Side chains at the interface of a minibinder and a Rieske protein

The starting design is a helical minibinder of 71 residues, set against a Rieske (2Fe-2S) protein from a Chloroflexota bacterium. All structures and binding effects described here are computed, and none has been measured.

Starting design: RLRRERRKLERILKRLGVYDPKIARYLEKRFGYYEYRGMEMNSDDVFLQIKEHFGLSEEEYERLKREFKSQ

Target: MFSQAPTTLNEYYLCPLSELQAKGVLAIEIEHPKYRGWEIAVFWDGERIGTLENFCPHQGAMLSWGTIEPGQVICPLHSAIFDIVTGECLDRYTYDAVAFETFVRGDEVWARLPGRPLHQR

Predicted structure:
Amino acid sequence: MFSQAPTTLNEYYLCPLSELQAKGVLAIEIEHPKYRGWEIAVFWDGERIGTLENFCPHQGAMLSWGTIEPGQVICPLHSAIFDIVTGECLDRYTYDAVAFETFVRGDEVWARLPGRPLHQR
Amino acid sequence: RLRRERRKLERILKRLGVYDPKIARYLEKRFGYYEYRGMEMNSDDVFLQIKEHFGLSEEEYERLKREFKSQ
């Protein structure tokens, strides 16, 4: 099995917690060694924060365009349901989404990612 | 094949007068994902997402589908 880079997961700053809570979701492009436009989506459901690869594993729909409910996001195309923290496909419609460890430091949201967030400084 | 499909889709969207930088960015991401996963384009899913997220009329959506399949 090809490694998903377990030795290259680093901690990266994603966004202000206050901004995430105000918007409910943020899509952030991540540096990828081969593909452009690779993104994560950071979700706030009113209680928990989760970070998933921003592409539904069924057909690549943008999960960040889906409906956020407590603990889950519903894919906008075929209504597959994913746990925002673990990525588990809760209705078993498709494969699980890829999830990343997410943590808060004051007003900062951070995640362990295989690539650097591409945002302005 | 994916590049030809993306270019074809872009040409049709431009002819419909609905192409803009937001759609261009969406296509870059969506087709990048297909390349990343080694998948083929599901054209009907892409058309529906364009319609719903970027607000195509039913007439524009049906024309998009028709022209894509006829080229």

The binder lies with its second and third helices against a surface made mostly of loops. From the second helix, Lys29 forms a salt bridge with the target's Glu39, Arg30 hydrogen bonds to the target backbone at Gln59 and Gly60, and Tyr33 rests on the target's Phe55 and Gly60. From the third, Asp45 and Gln49 meet the target's Leu77. The binder's Tyr26, Gln49, His53 and Phe54 gather around the target's Trp65.

Every substitution below is in the binder. Each mutant is made from the running best and compared with it, beginning with the starting design.

What does Tyr33Phe + Tyr36Trp + His53Ala do? Tyr33 rests on the target's Phe55 and Gly60, Tyr36 on its His32 and Tyr35, and His53 on its Trp65. Predicted binding is reduced, and the mutant has no reliable placement on the target. A hydroxyl is removed, one ring is enlarged and another is deleted all at once, so the loss cannot be assigned to any one change.

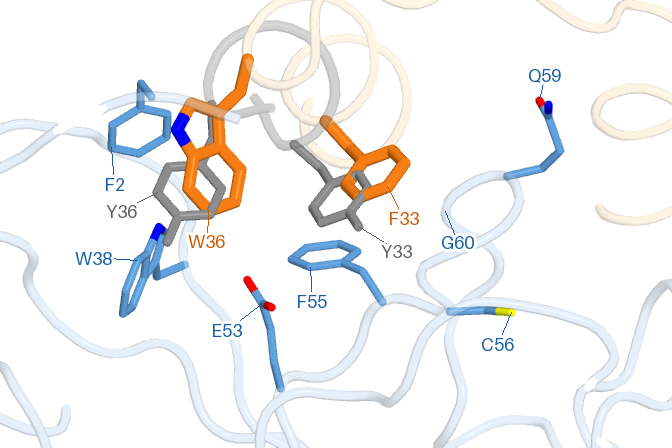
Tyr36Trp and Tyr33Phe near the target's Trp38, Phe55 and Gly60, with old side chains in gray, new ones in orange and target residues in blue. Throughout, dashed lines are the polar contacts of just the one model drawn; only those that persist from model to model count as bonds in the text.

How does Tyr36Arg fare, replacing the ring that lies against the target's His32 and Tyr35? This mutant is a better predicted binder and becomes the running best. The arginine keeps the contact with the target's Tyr35, reaches its Pro117 and forms a salt bridge with its Glu53. The likely advantage is a long side chain that can still lie against a ring while delivering a positive charge to a carboxylate.

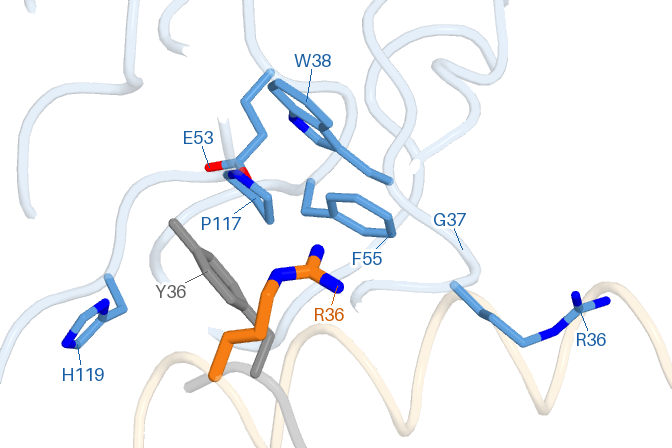
Tyr36Arg with the target's Trp38, Glu53 and Pro117.

What follows from Lys29Phe? The lysine touches the target's Glu29, Gly37, Phe55 and Met62 and pairs with its Glu39. Predicted affinity is much lower, and no trustworthy pose emerges. Phenylalanine might suit the nonpolar neighbors, but it cannot form the salt bridge, and a rigid ring probably fits badly where a slender chain ran.

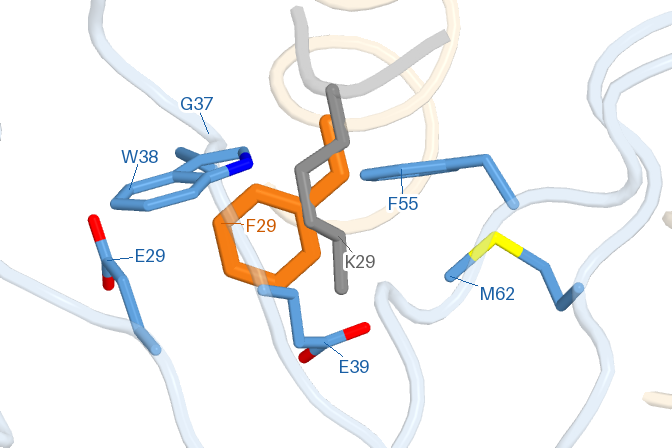
Lys29Phe among the target's Glu29, Glu39, Phe55 and Met62.

What is the effect of Tyr33Asp + Asn42Glu + Asp45Arg? The original residues contact the target at Phe55 and Gly60, at Gln59, and at Leu77, respectively. The mutant comes out far behind in the prediction, with its position on the target uncertain. Trading an aromatic ring for a short acid could be costly, as could reversing the charge at position 45, but this mutant does not separate the causes.

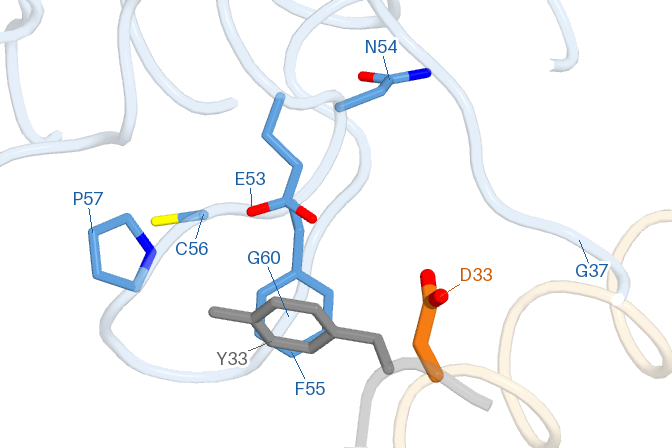
Tyr33Asp near the target's Glu53, Phe55 and Gly60.

How does Arg36Glu compare? The binder's Arg36 lies against the target's Tyr35 and Pro117 and pairs with its Glu53. Predicted binding is much weaker, and the complex cannot be modelled with confidence. An attraction to Glu53 has presumably become a repulsion, which fits the order seen at this position: arginine, then neutral tyrosine, then glutamate.

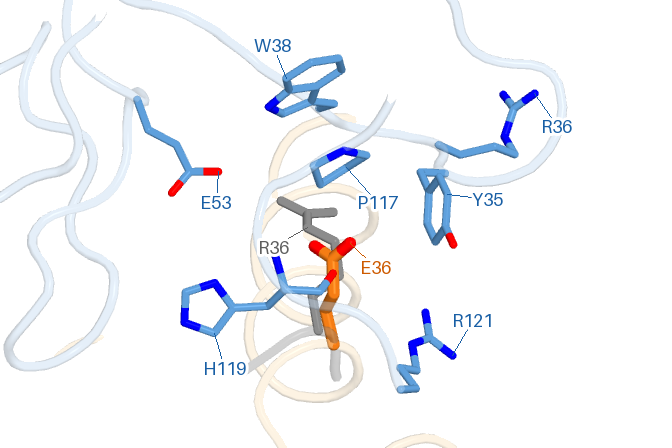
Arg36Glu beside the target's Tyr35, Glu53 and Pro117.

What happens with Tyr26Thr, where the tyrosine lies on the target's Met62 and Trp65? The mutant is a poorer predicted binder. Threonine still touches both residues, so the identity of the neighbors does not explain the difference. A small side chain may simply cover less of these broad nonpolar groups than a ring does.

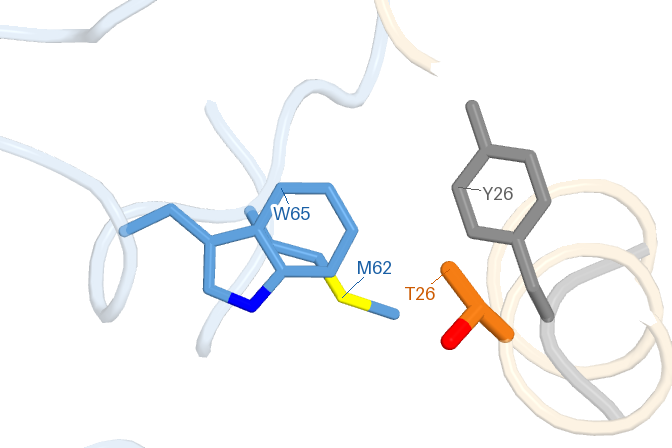
Tyr26Thr with the target's Met62 and Trp65.

What does His53Ile do at the histidine's contact with the target's Trp65? Predicted affinity is lower. Isoleucine still touches Trp65, and the binder's Gln49 gains a hydrogen bond to the backbone of the target's Met62, but both Tyr26 and Gln49 of the binder lose contact with Trp65. The branched side chain seems to disturb the way its neighbors fit around the tryptophan.

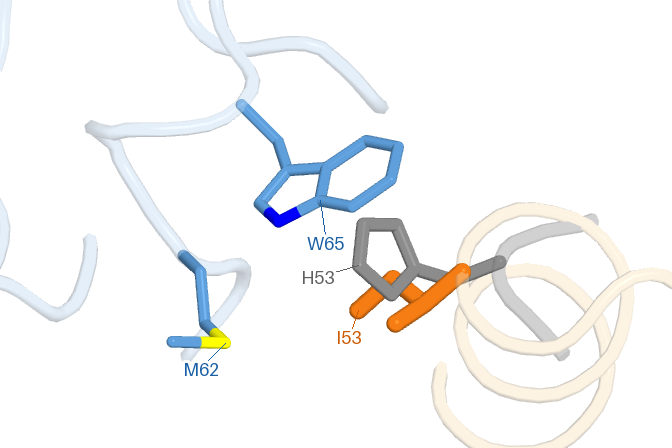
His53Ile next to the target's Trp65 and Met62.

What comes of Tyr26Asn + Glu28Arg + Lys29Phe? Tyr26 covers the target's Met62 and Trp65, Glu28 touches the target's Arg36, and Lys29 pairs with its Glu39 among several other contacts. Predicted binding is greatly reduced, with no dependable pose. Lys29Phe causes a large predicted loss alone and could account for this one, leaving the effects of the other two substitutions unknown.

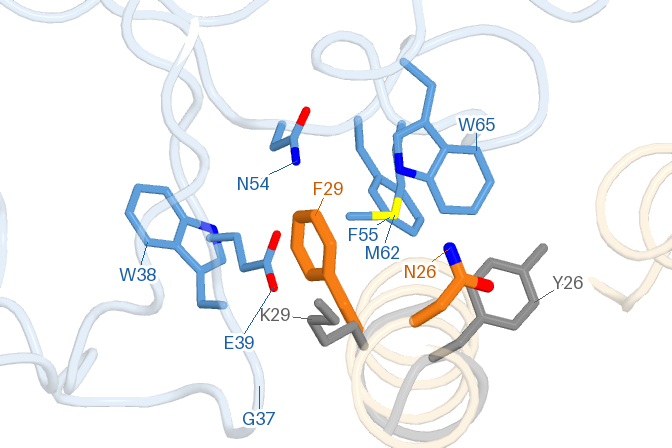
Lys29Phe and Tyr26Asn with the target's Glu39, Phe55, Met62 and Trp65.

How does Gln49Trp fare, given that the glutamine sits among the target's Ala61, Trp65 and Leu77? It is a much poorer predicted binder and finds no convincing position on the target. Although those neighbors are largely nonpolar, the space between them is probably too tight for an indole ring.

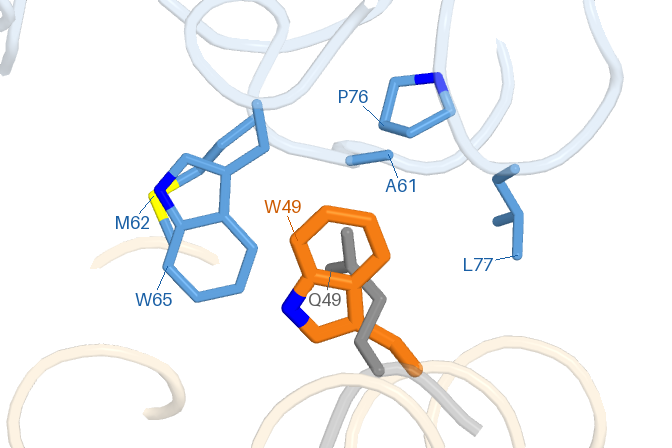
Gln49Trp among the target's Ala61, Trp65 and Leu77.

What does Asp45Arg do by itself? The aspartate lies against the target's Leu77. The mutant falls far behind in the prediction, and its placement is unreliable. The aspartate hydrogen bonds to the target's His78 in the starting design, so this spot may prefer a short hydrogen bond acceptor to a long cation. This substitution could also be enough to explain the earlier triple mutant that contains it.

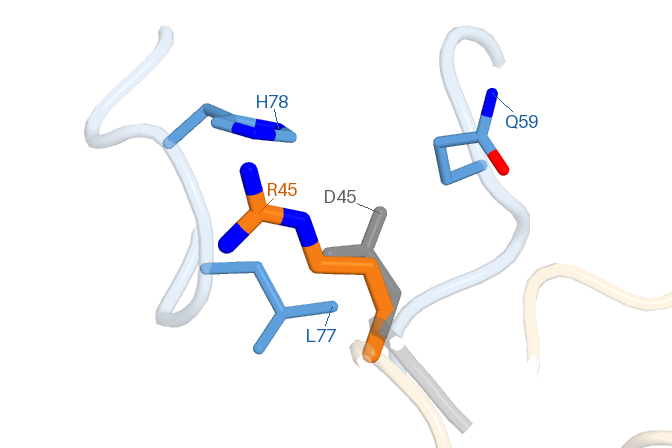
Asp45Arg near the target's Gln59, Leu77 and His78.

What is the result of Tyr33Glu, which replaces the ring on the target's Phe55 and Gly60? Predicted binding is far weaker. The glutamate touches the target's Trp38 and Phe55 but leaves Gly60, and the surrounding contacts shift. The binder's Tyr34, Glu35 and Arg36 pick up the target's Phe55, Tyr35 and His32, respectively, while binder Arg25 loses a salt bridge with target Glu29 and binder Lys29 leaves Phe55. A flat ring probably seats the helix over the exposed glycine backbone in a way that a flexible acid cannot.

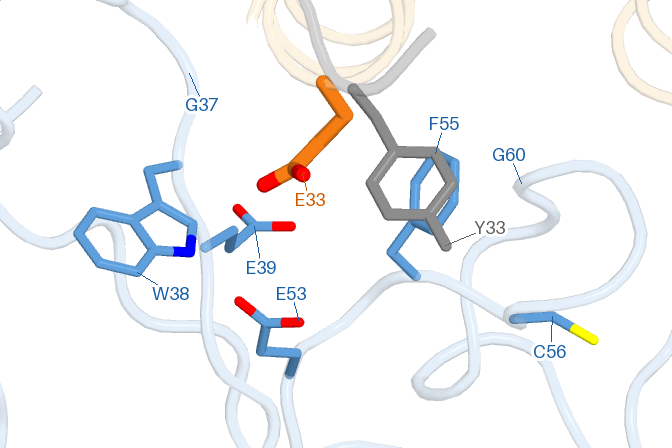
Tyr33Glu with the target's Trp38, Phe55 and Gly60.

What about Lys29Arg? The lysine runs past the target's Gly37, Phe55 and Met62, touches its Glu29 and pairs with its Glu39. Predicted affinity is much lower, and no pose is well supported. Since arginine keeps the positive charge, charge alone is not enough. Both arginine and phenylalanine end in broad, flat groups, which suggests that this site needs the narrow shape of lysine.

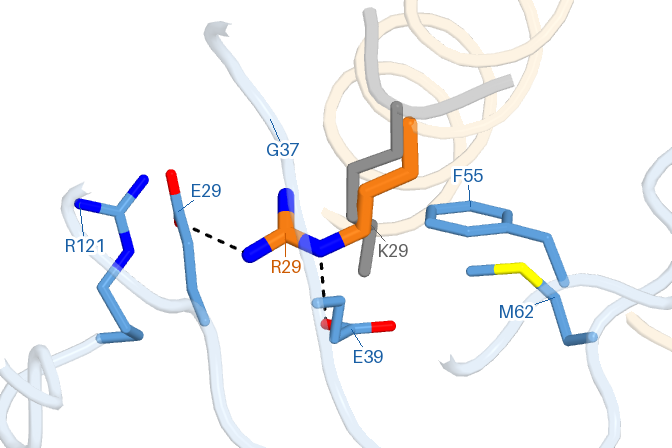
Lys29Arg among the target's Glu29, Glu39, Phe55 and Met62.

How does Arg25His + Met39Glu + Asp45Phe compare? Arg25 forms a salt bridge with the target's Glu29, Met39 touches its Gln59, and Asp45 touches its Leu77. This is a far poorer predicted binder, without a credible pose. Losing the salt bridge or adding bulk at position 45 might be responsible, but none of the substitutions is isolated here.

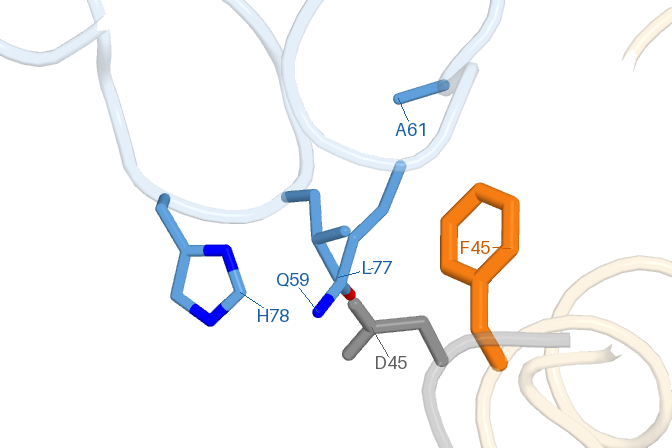
Asp45Phe near the target's Gln59, Leu77 and His78.

What does Tyr34Leu do, when the tyrosine hydrogen bonds to the backbone of the target's Gln59? Predicted binding is improved, and the mutant becomes the running best. Leucine only grazes Gln59, but the binder's Arg30 now lies against the target's Met62, and the binder's Arg37 hydrogen bonds to the backbone of the target's Pro57. The gain appears indirect: a smaller residue that favors helices may let its neighbors settle against the target loop.

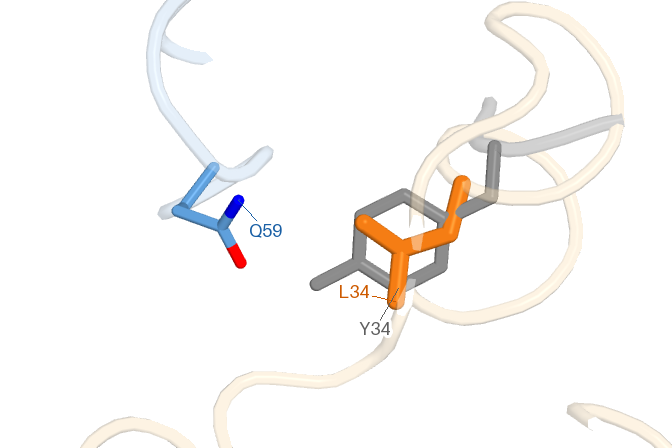
Tyr34Leu beside the target's Gln59.

What follows from Arg25Met + Leu34Ile + Arg36Glu? Arg25 pairs with the target's Glu29, though it is also close to the like charge of the target's Arg121. Leu34 skims the target's Gln59, and the binder's Arg36 now touches the target's Tyr35 and hydrogen bonds to the backbone of the target's Arg36. Predicted binding is greatly reduced, and the binder's position is unresolved. Arg36Glu gave a large predicted loss alone, so little can be inferred about the other two substitutions.

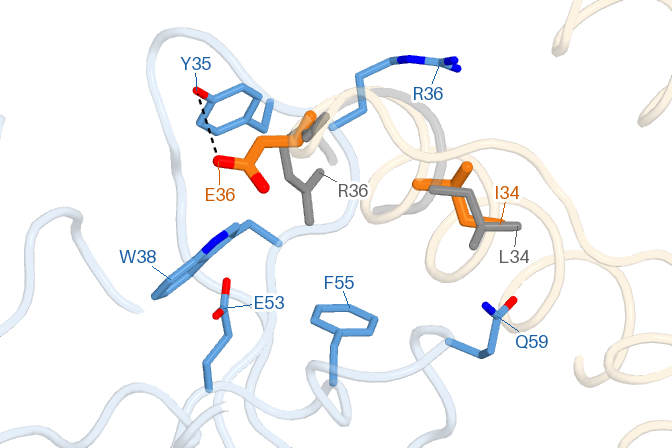
Arg36Glu and Leu34Ile with the target's Tyr35, Arg36, Glu53 and Gln59.

How does Arg1Gln + Phe47Met + Phe54Leu fare? Arg1 and Phe47 have no consistent contact with the target, while Phe54 rests on its Trp65. The mutant comes out ahead in the prediction and becomes the running best. Leucine keeps the Trp65 contact, and the other two positions still make no lasting contact. The contacts do not explain the gain, and no single substitution can be credited, though position 54 evidently tolerates a nonaromatic side chain.

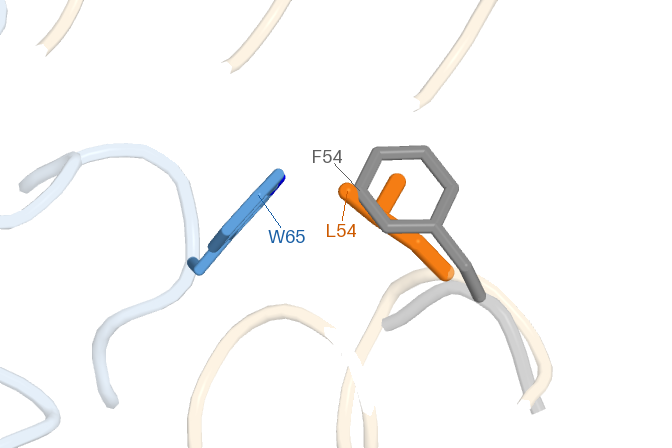
Phe54Leu against the target's Trp65.

What is the effect of His53Met, again at the histidine lying on the target's Trp65? Predicted binding is much weaker. Methionine keeps that contact, and the binder's Lys29 and Leu48 gain contacts with the target's Met62 and Leu77. However, the binder's Tyr26, Arg30 and Gln49 lose the target's Trp65, Met62 and Leu77, respectively. Isoleucine also separated Tyr26 from Trp65, so the compact, polar histidine ring may hold this cluster in an arrangement that these nonpolar chains do not.

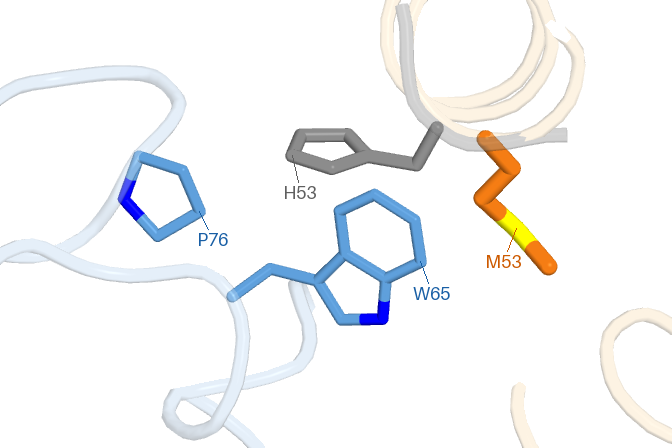
His53Met with the target's Trp65 and Pro76.

What happens with Tyr33Ile + Gln49Asp + Leu54Lys? Tyr33 covers the target's Phe55 and Gly60, Gln49 sits among its Ala61, Trp65 and Leu77, and Leu54 touches its Trp65. Predicted affinity is far lower, and the modelled placement cannot be trusted. The mutant removes a ring and brings charges to a mostly nonpolar patch. Either could matter, and their shares cannot be told apart.

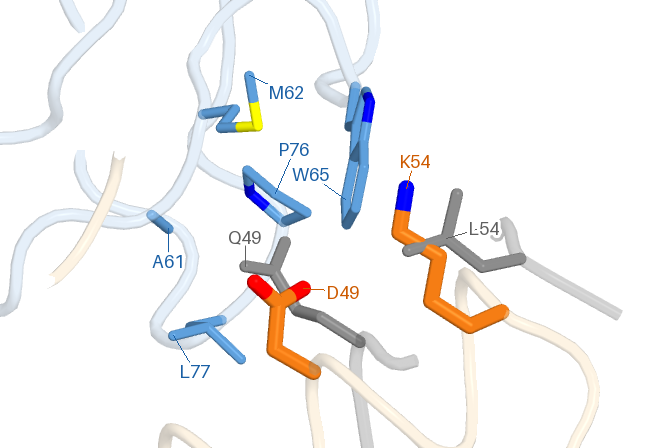
Gln49Asp and Leu54Lys around the target's Ala61, Trp65 and Leu77.

What does Lys69Arg do? This lysine is in the fourth helix and makes no persistent contact with the target. Predicted binding is essentially unchanged, and the running best stays as it is. The arginine makes no persistent contact either. The same exchange that carries a large predicted cost at position 29 seems to matter little away from the interface.

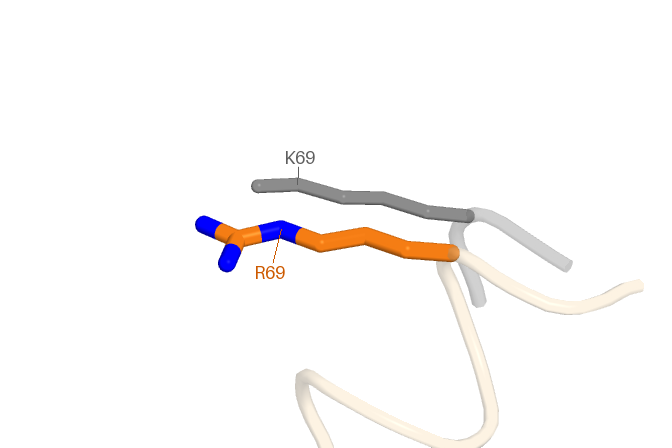
Lys69Arg, with no target residue close enough to be drawn.

The best design overall carries Arg1Gln + Tyr34Leu + Tyr36Arg + Phe47Met + Phe54Leu. It is a much better predicted binder than the starting design, and its interface is modelled with confidence.

Final design: QLRRERRKLERILKRLGVYDPKIARYLEKRFGYLERRGMEMNSDDVMLQIKEHLGLSEEEYERLKREFKSQ

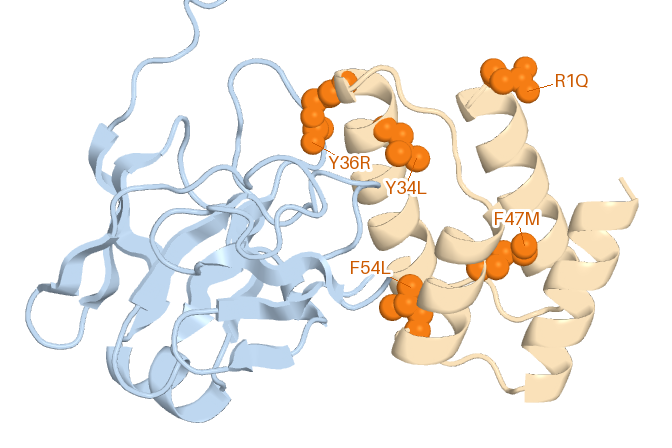
The whole final complex, with the target in pale blue, the binder in pale orange and the side chains that differ from the start as orange spheres.

On the binder's second helix, the predictions favor positive side chains facing the target's glutamates and backbone. Position 29 needs lysine, pairing with the target's Glu39, in preference to arginine or phenylalanine. Position 36 favors arginine, although its salt bridge with the target's Glu53 gives way in the final model to a backbone hydrogen bond at the target's Arg36. The binder's Arg25 pairs with the target's Glu29, and its Arg30 and Arg37 bond to the target backbone between Pro57 and Gly60, but none of these is tested alone. Among these charges, tyrosine is favored at position 33, over the target's Phe55 and Gly60, while position 34 does better with leucine than with tyrosine.

Around the target's Trp65 and Leu77, the predictions favor a close fit over added bulk or hydrophobicity: tyrosine at binder position 26, aspartate at 45, glutamine at 49 and histidine at 53, with leucine accepted at 54. They argue against glutamate at 33 or 36, threonine at 26, arginine at 45, tryptophan at 49, and isoleucine or methionine at 53.